# Mutating a helical minibinder against a MarR-type domain

The target was a MarR-type helix-turn-helix domain protein from the Terrabacteria group. Its site spanned a helical surface and neighboring strands and loops, mixing hydrophobic patches with arginines and threonines.

Target sequence: MLNQQQIKNQFESLTTLQAIQNQAYQMLVQGLAKTDFSMREWGILVYLEQHGQATASELADAFTVTRTLISRNTWRLIQDNLIQSQVNPNDRRVVWLSLTVNGQERVQEGVRQVQENLKTFNQSHDLEKLTKQVETLSQQLAKIN

Starting binder, 68 residues: MRREPTEEERRMVEEARRKMDEAYERGDKERTLLYIIAHYDAEDAIEHPENFEEYRDLFDSFVREADR

This is the structural model for those sequences.
Amino acid sequence: MLNQQQIKNQFESLTTLQAIQNQAYQMLVQGLAKTDFSMREWGILVYLEQHGQATASELADAFTVTRTLISRNTWRLIQDNLIQSQVNPNDRRVVWLSLTVNGQERVQEGVRQVQENLKTFNQSHDLEKLTKQVETLSQQLAKIN
Amino acid sequence: MRREPTEEERRMVEEARRKMDEAYERGDKERTLLYIIAHYDAEDAIEHPENFEEYRDLFDSFVREADR
């Protein structure tokens, strides 16, 4: 299938993708004003703004983690009054999660700062082409599983 | 393939479910959520038996928090 040189090239490409991911992470952190929240916690907040609400199972699937792990993140966010919960009265194991007003405001401010950083980056780089290529690769990687 | 839960795993699920239902019926939203999270820990312990002790410790921690 792949020879040794092709395998080495694939590893180098994957390492380059990881470096790009780290750089994108730094841009998001700068836009989020060096908060104490992890990237996954911020990802949950953005997800809820985009989708309105989600169950713990939907978040676990979206972030590819167990419900145990996602629930620790969402519990902290609930304690910080950034998200709220609603138990499904017909199936009490199901909890709907959504942003509070405070959570919406915090997300909007962080997104605004990230948008400013992306404007600066796009003036120097072709981020839209890179994003399209990464999305294509992500879809191809998902098919391997 | 899904295995049969152990007796300890069954007790964890039953305890979390019972306490979740009791907290819900008395209107205690915070404890309801904590016991729901403990229920997730018990289910994950069953699904990941190679990590059972980790999930059991997490389960115990959340049950103790909720019991306060």

All structures and outcomes here came from computation, not from laboratory measurement. Each candidate was built on, and compared with, the best design so far, called the reference. Mutated residues always belong to the binder.

## The central helix and its flanks

The first candidate combined p.Ile36Gly, p.Tyr40Asp and p.Phe62Leu. Ile36 had rested on target Val87 and Val95, and Phe62 on target Arg72 and Trp75. Tyr40 had touched target Ala56 and Arg67 and hydrogen-bonded to the target's Arg93 backbone. The set was computed to be strongly unfavorable. No reliable binding arrangement emerged, perhaps because so much nonpolar surface was removed at once.

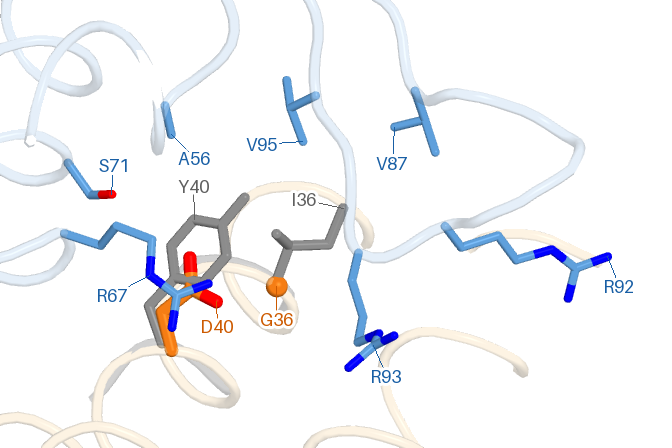
p.Tyr40Asp and p.Ile36Gly overlaid on the reference pose near target Arg67, Val87 and Val95, with old side chains gray, new ones orange and target residues blue. In every panel, a dashed line is a polar contact in that particular model; some don't hold up in repeat predictions, and the text doesn't count them.

Next came p.Ile36Phe, p.Glu43Tyr and p.Tyr55His. Ile36 had covered the target valines, Glu43 had formed salt bridges with target Arg67 and Arg93, and Tyr55 had leaned on target Thr68. This was computed to be highly unfavorable, and the binder's placement became uncertain. Crowding at the valines and lost charge pairing were both plausible causes.

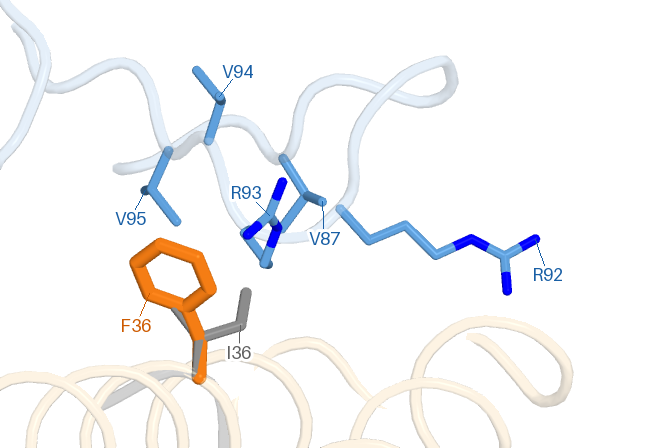
p.Ile36Phe overlaid on the reference pose beside target Val87 and Val95.

In another candidate, p.Arg10Lys changed a residue with no lasting target contact, p.Ile37Phe one against target Ser71 and Trp75, and p.His39Tyr one against target Arg93. The combination was computed to be favorable and became the reference. Phe37 and Tyr39 kept those partners, while binder Leu33, Leu58 and Phe62 gained packing against target Ser85, Arg72 and Ser71, respectively. Larger rings probably filled the interface better, though no mutation was tested alone.

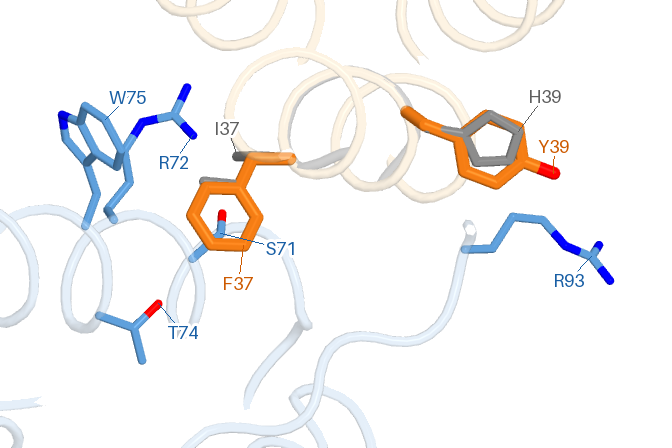
p.Ile37Phe and p.His39Tyr with target Ser71, Trp75 and Arg93.

The mutations p.Glu30Asp, p.Tyr40Phe and p.Glu43Arg altered a contact with target Trp75, the hydrogen bond to the target's Arg93 backbone and the salt bridge to target Arg67. Their joint effect was computed to be markedly unfavorable. Asp30 hardly reached Trp75, Phe40 lacked the hydroxyl for that bond, and Arg43 only grazed Arg67. Binder Asp44 paired with Arg67 instead, apparently without making up the losses.

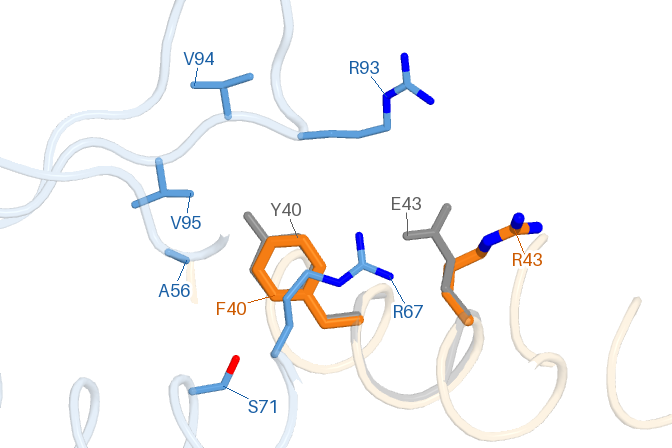
p.Tyr40Phe and p.Glu43Arg near target Ala56, Arg67 and Arg93.

Then p.Tyr24Met, p.Phe37Asn and p.Leu58Trp were combined. Tyr24 had lain against target Val87 and Arg92, and Phe37 against target Ser71 and Trp75; Leu58 had touched target Arg72 and hydrogen-bonded to it through its own backbone. The result was computed to be very unfavorable, with no trustworthy complex. Small, polar asparagine was probably a poor neighbor for tryptophan, although either other mutation could have contributed.

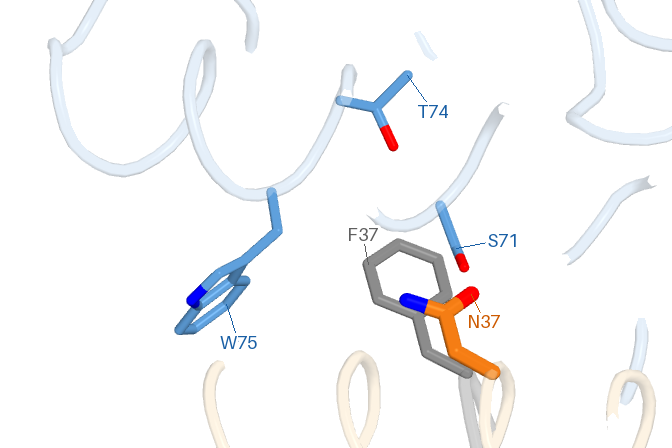
p.Phe37Asn overlaid on the reference pose by target Ser71 and Trp75.

A further candidate carried p.Tyr39His, p.Asp41Ser and p.Phe62Tyr. Tyr39 had met target Arg93, Asp41 had bonded to target Thr68 and Arg72, and Phe62 had contacted target Ser71, Arg72 and Trp75. It was computed to be unfavorable. His39 still met Arg93, but Ser41 merely brushed Thr68, and Tyr62 traded its packing for a hydrogen bond to the Arg72 backbone. Thinner packing may have outweighed the new bond.

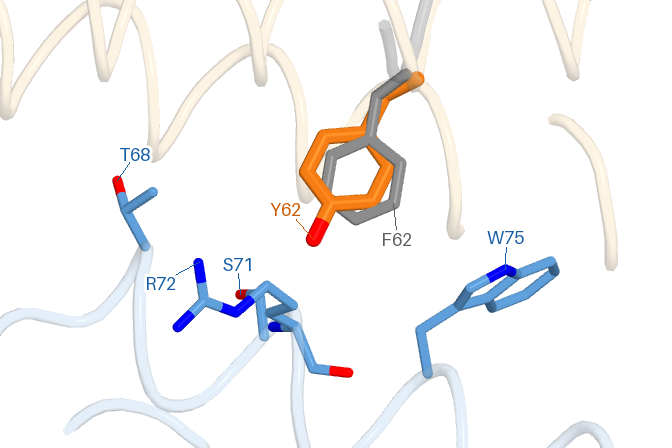
p.Phe62Tyr among target Ser71, Arg72 and Trp75.

With p.Glu30Gly, p.Ile36Leu and p.Glu43Tyr, the residues replaced had faced target Trp75, the target valines and target Arg67, respectively. The change was computed to be sharply unfavorable. Gly30 lost contact, Leu36 shifted from target Val87 toward target Arg93 while keeping Val95, and Tyr43 had no charge to pair with Arg67. Even an isomer of isoleucine seemed to fit differently here.

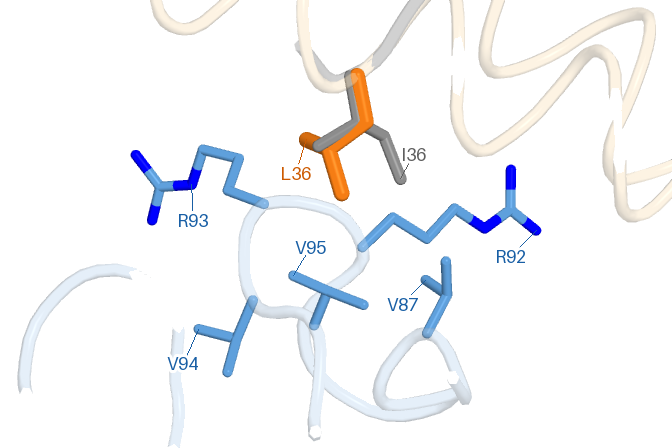
p.Ile36Leu near target Val87, Arg93 and Val95.

## The third helix and its neighbors

The candidate with p.Tyr55Lys, p.Phe62Tyr and p.Glu65Arg replaced residues resting on target Thr68, lying against target Ser71, Arg72 and Trp75, and skimming Trp75, respectively. It was computed to be strongly unfavorable. Lys55 kept Thr68, Arg65 settled against Trp75, and Tyr62 exchanged packing for hydrogen bonds to Ser71 and the Arg72 backbone. Added positive charge near an arginine-rich site may have compounded that exchange.

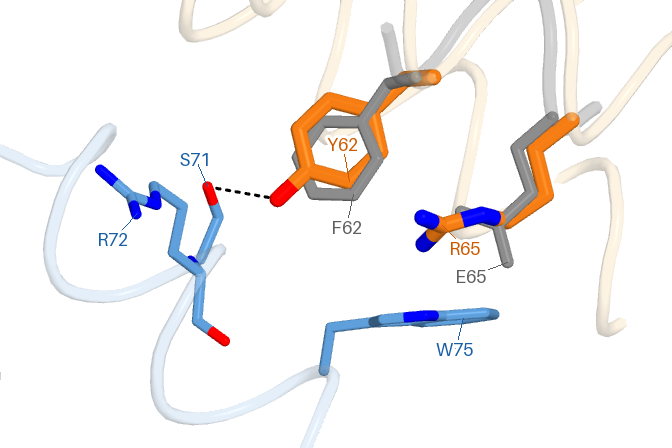
p.Phe62Tyr and p.Glu65Arg beside target Ser71, Arg72 and Trp75.

Glutamine was introduced by p.Asp21Gln, p.Glu43Gln and p.Leu58Gln. The acids had paired with target Arg92 and Arg67, respectively, and Leu58 had contacted target Arg72. This set was computed to be highly unfavorable and yielded no dependable pose. Neutral amides cannot form salt bridges, which offered a likely explanation.

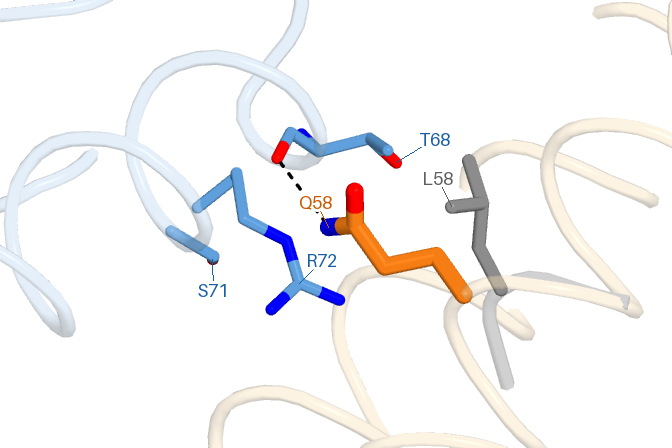
p.Leu58Gln with target Thr68, Ser71 and Arg72.

Around target Trp75, p.Leu34Pro, p.Phe62Tyr and p.Glu65Met replaced two residues that sat against the ring and one that scarcely reached it. The outcome was computed to be unfavorable. All the new residues touched Trp75, but Tyr62 lost target Ser71 and Arg72, and binder Glu30 lost Trp75. Proline may have distorted the central helix, and a new salt bridge from binder Glu54 to Arg72 apparently did not compensate.

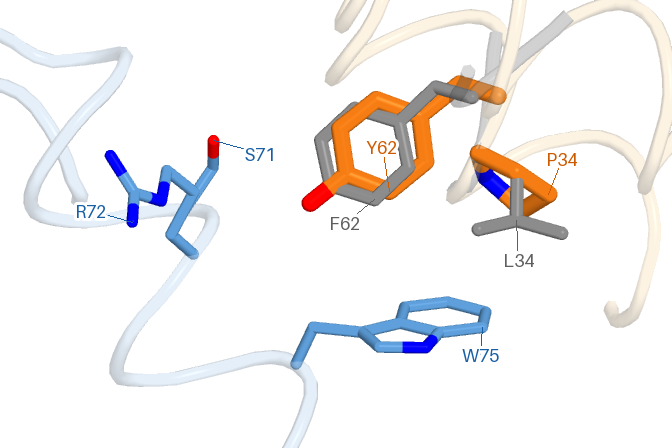
p.Phe62Tyr and p.Leu34Pro around target Ser71, Arg72 and Trp75.

Next were p.Arg31Lys, p.Asp41Ile and p.Leu58Tyr. Arg31 had no persistent target partner, Asp41 had a hydrogen bond to target Thr68 and a salt bridge to target Arg72, and Leu58 had lain along Arg72. Computed to be favorable, this candidate became the reference. Ile41 kept only nonpolar contact with Thr68, while Tyr58 lay against both residues and hydrogen-bonded to Arg72. Binder Tyr40 and Asp44 gained contacts with target Arg93 and the target's Arg67 backbone, respectively, though Phe62 left target Ser71. Better coverage of Thr68 and Arg72 probably outweighed the lost salt bridge.

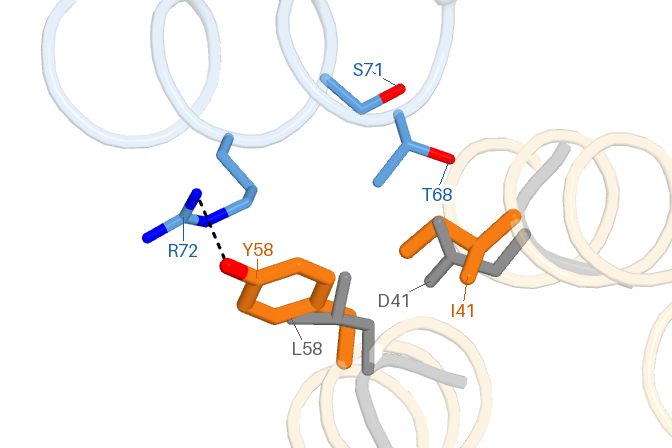
p.Leu58Tyr and p.Asp41Ile at target Thr68 and Arg72.

## Around target Arg67 and Thr68

One candidate joined p.Ile36Pro, p.Asp44Ser and p.Tyr55Val. Ile36 had covered the target valines, Asp44 had hydrogen-bonded to target Thr68 and the backbone of Arg67 and Thr68, and Tyr55 had flanked Thr68. The effect was computed to be severely unfavorable, leaving the docking unresolved. A mid-helix proline and shorter side chains around Thr68 were both suspects.

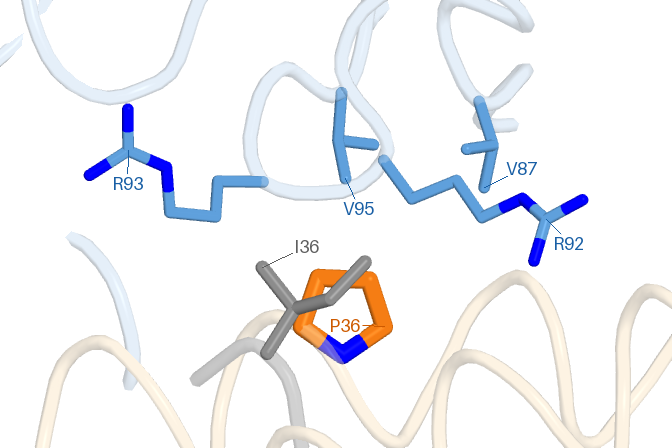
p.Ile36Pro by target Val87 and Val95.

The set p.Ile36Gly, p.Tyr39Leu and p.Tyr58Leu trimmed residues facing the target valines, target Arg93, and target Thr68 and Arg72, respectively. It too was computed to be very unfavorable, without a credible pose. Leu58 had been tolerated earlier, though alongside Asp41, so the bare valines were perhaps the greater problem.

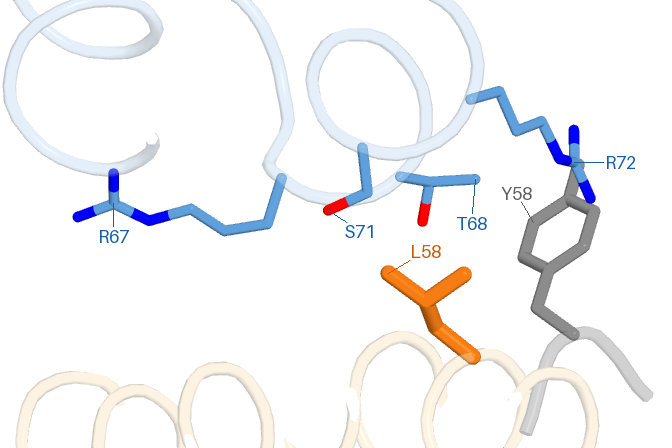
p.Tyr58Leu near target Thr68 and Arg72.

Then came p.Tyr40Arg, p.Ile41Thr and p.Glu65Ala. Tyr40 had spanned target Ala56, Arg67 and Arg93, Ile41 had touched target Thr68, and Glu65 had grazed target Trp75. Together they were computed to be markedly unfavorable. Arg40 retained only Arg67, Ala65 lost contact, and binder Phe62 left Trp75. Thr41 hydrogen-bonded to Thr68, and binder Asp44 and Glu47 paired with Arg67, but these gains apparently could not replace the aromatic contacts.

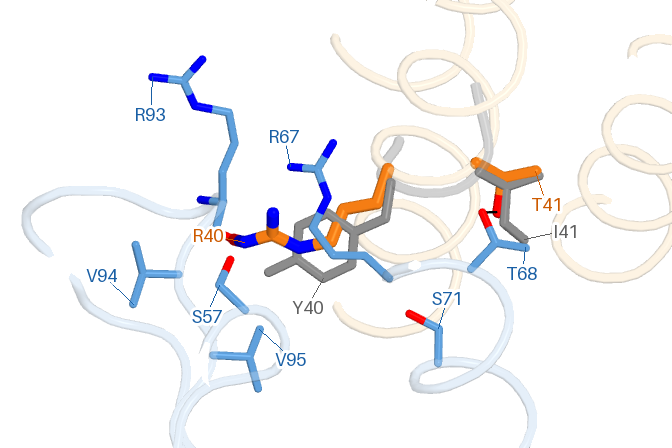
p.Tyr40Arg and p.Ile41Thr among target Arg67, Thr68 and Arg93.

## The rim and adjoining contacts

In the candidate with p.His48Phe, p.Ser61Ala and p.Ala66Gly, only His48 had reached the target, lightly, at Thr66. The change was computed to be about neutral, and the reference stayed. Phe48 sat more fully against Thr66, and binder Glu30 gained a hydrogen bond to target Gln79. These peripheral contacts seemed to add little.

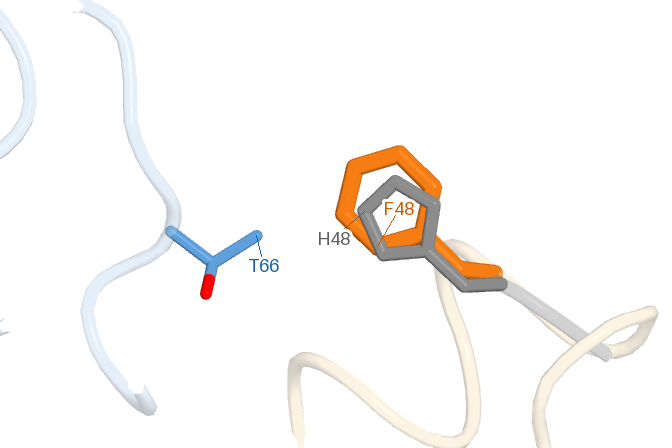
p.His48Phe beside target Thr66.

The mutations p.Glu9Ala and p.Arg26Ala, at positions without regular target contact, accompanied p.Tyr55Phe, where tyrosine had rested on target Thr68. They were computed to make little difference and were not kept. Phe55 preserved the contact, suggesting that the hydroxyl was dispensable, and binder Phe37 picked up target Ile78.

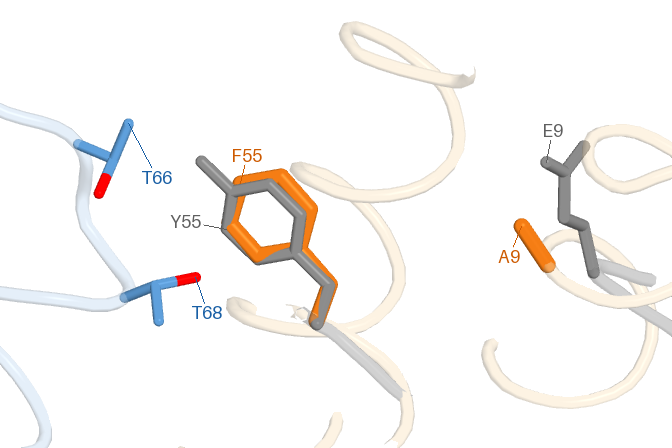
p.Tyr55Phe and p.Glu9Ala, shown with target Thr66 and Thr68.

Another candidate held p.Arg17Lys, p.Glu25Met and p.Leu34Arg. Arg17 had sat near the like charge of target Arg93, Glu25 had paired with target Arg92, and Leu34 had touched target Trp75. Computation found the combination unfavorable. Lys17 avoided the close charge and Arg34 still met Trp75, but Met25 hardly reached Arg92. The lost salt bridge plausibly cost more than was gained.

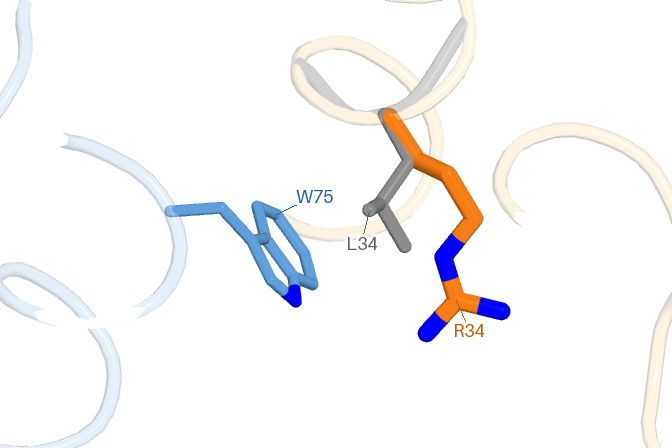
p.Leu34Arg against target Trp75.

The mutations p.Glu43Asp, p.Asp44Glu and p.Phe62Ile changed the salt-bridge partner of target Arg67, the hydrogen-bond partner of target Arg67 and Thr68, and the ring against target Arg72 and Trp75. This was computed to be strongly unfavorable. Asp43 kept its bridge, and Glu44 kept its bonds to Thr68 but lost the Arg67 backbone, while Ile62 lost steady contact altogether. Side-chain reach probably mattered even where charge was conserved.

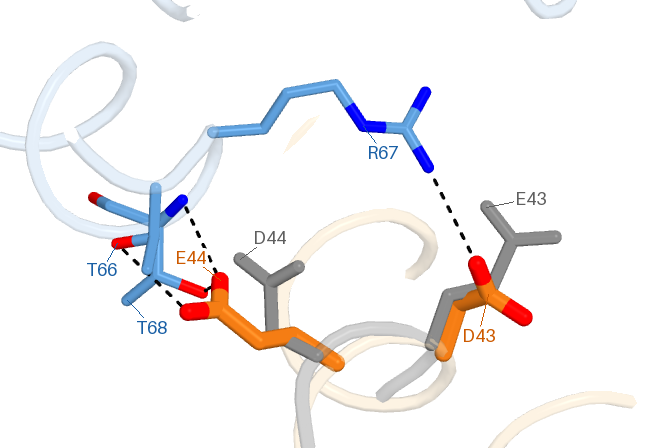
p.Asp44Glu and p.Glu43Asp at target Thr66, Arg67 and Thr68.

## What the target favored

The best design carried p.Arg10Lys, p.Arg31Lys, p.Ile37Phe, p.His39Tyr, p.Asp41Ile and p.Leu58Tyr. It was computed to be far more favorable than the start, with a confidently predicted interface.

Final binder: MRREPTEEEKRMVEEARRKMDEAYERGDKEKTLLYIFAYYIAEDAIEHPENFEEYRDYFDSFVREADR

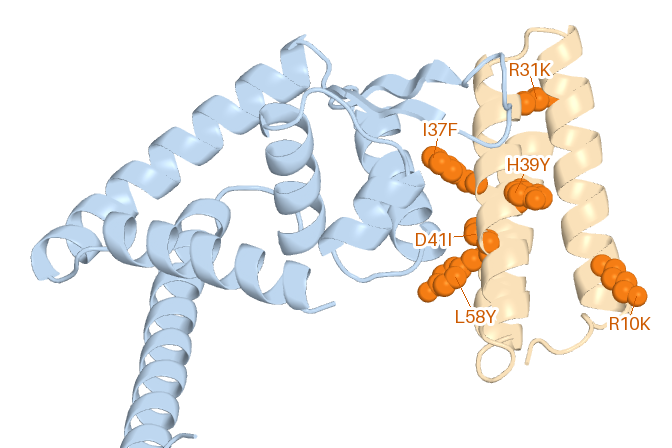
The final complex, with the target pale blue, the binder pale orange and side chains differing from the start as orange spheres.

Because mutations came in groups, individual preferences remained inferences. The predictions favored a hydrophobic and aromatic central helix: binder Ile36 on target Val87 and Val95, Leu33, Leu34 and Phe37 around target Trp75, Tyr39 against target Arg93, and Tyr40 reaching both target Arg67 and the Arg93 backbone. Binder Ile41 and Tyr58 together suited target Thr68 and Arg72, supported by tyrosine or phenylalanine at binder position 55 and by Phe62 against Arg72 and Trp75.

Around that core, the predictions favored acids of suitable length: binder Asp21 and Glu25 for target Arg92, Glu43 for target Arg67, and Asp44 for the Arg67–Thr68 backbone. They argued against proline or glycine in the central helix, added positive charge facing the site, and replacing binder Ile36, Tyr40, Glu43, Asp44 or Phe62, even with a close chemical relative.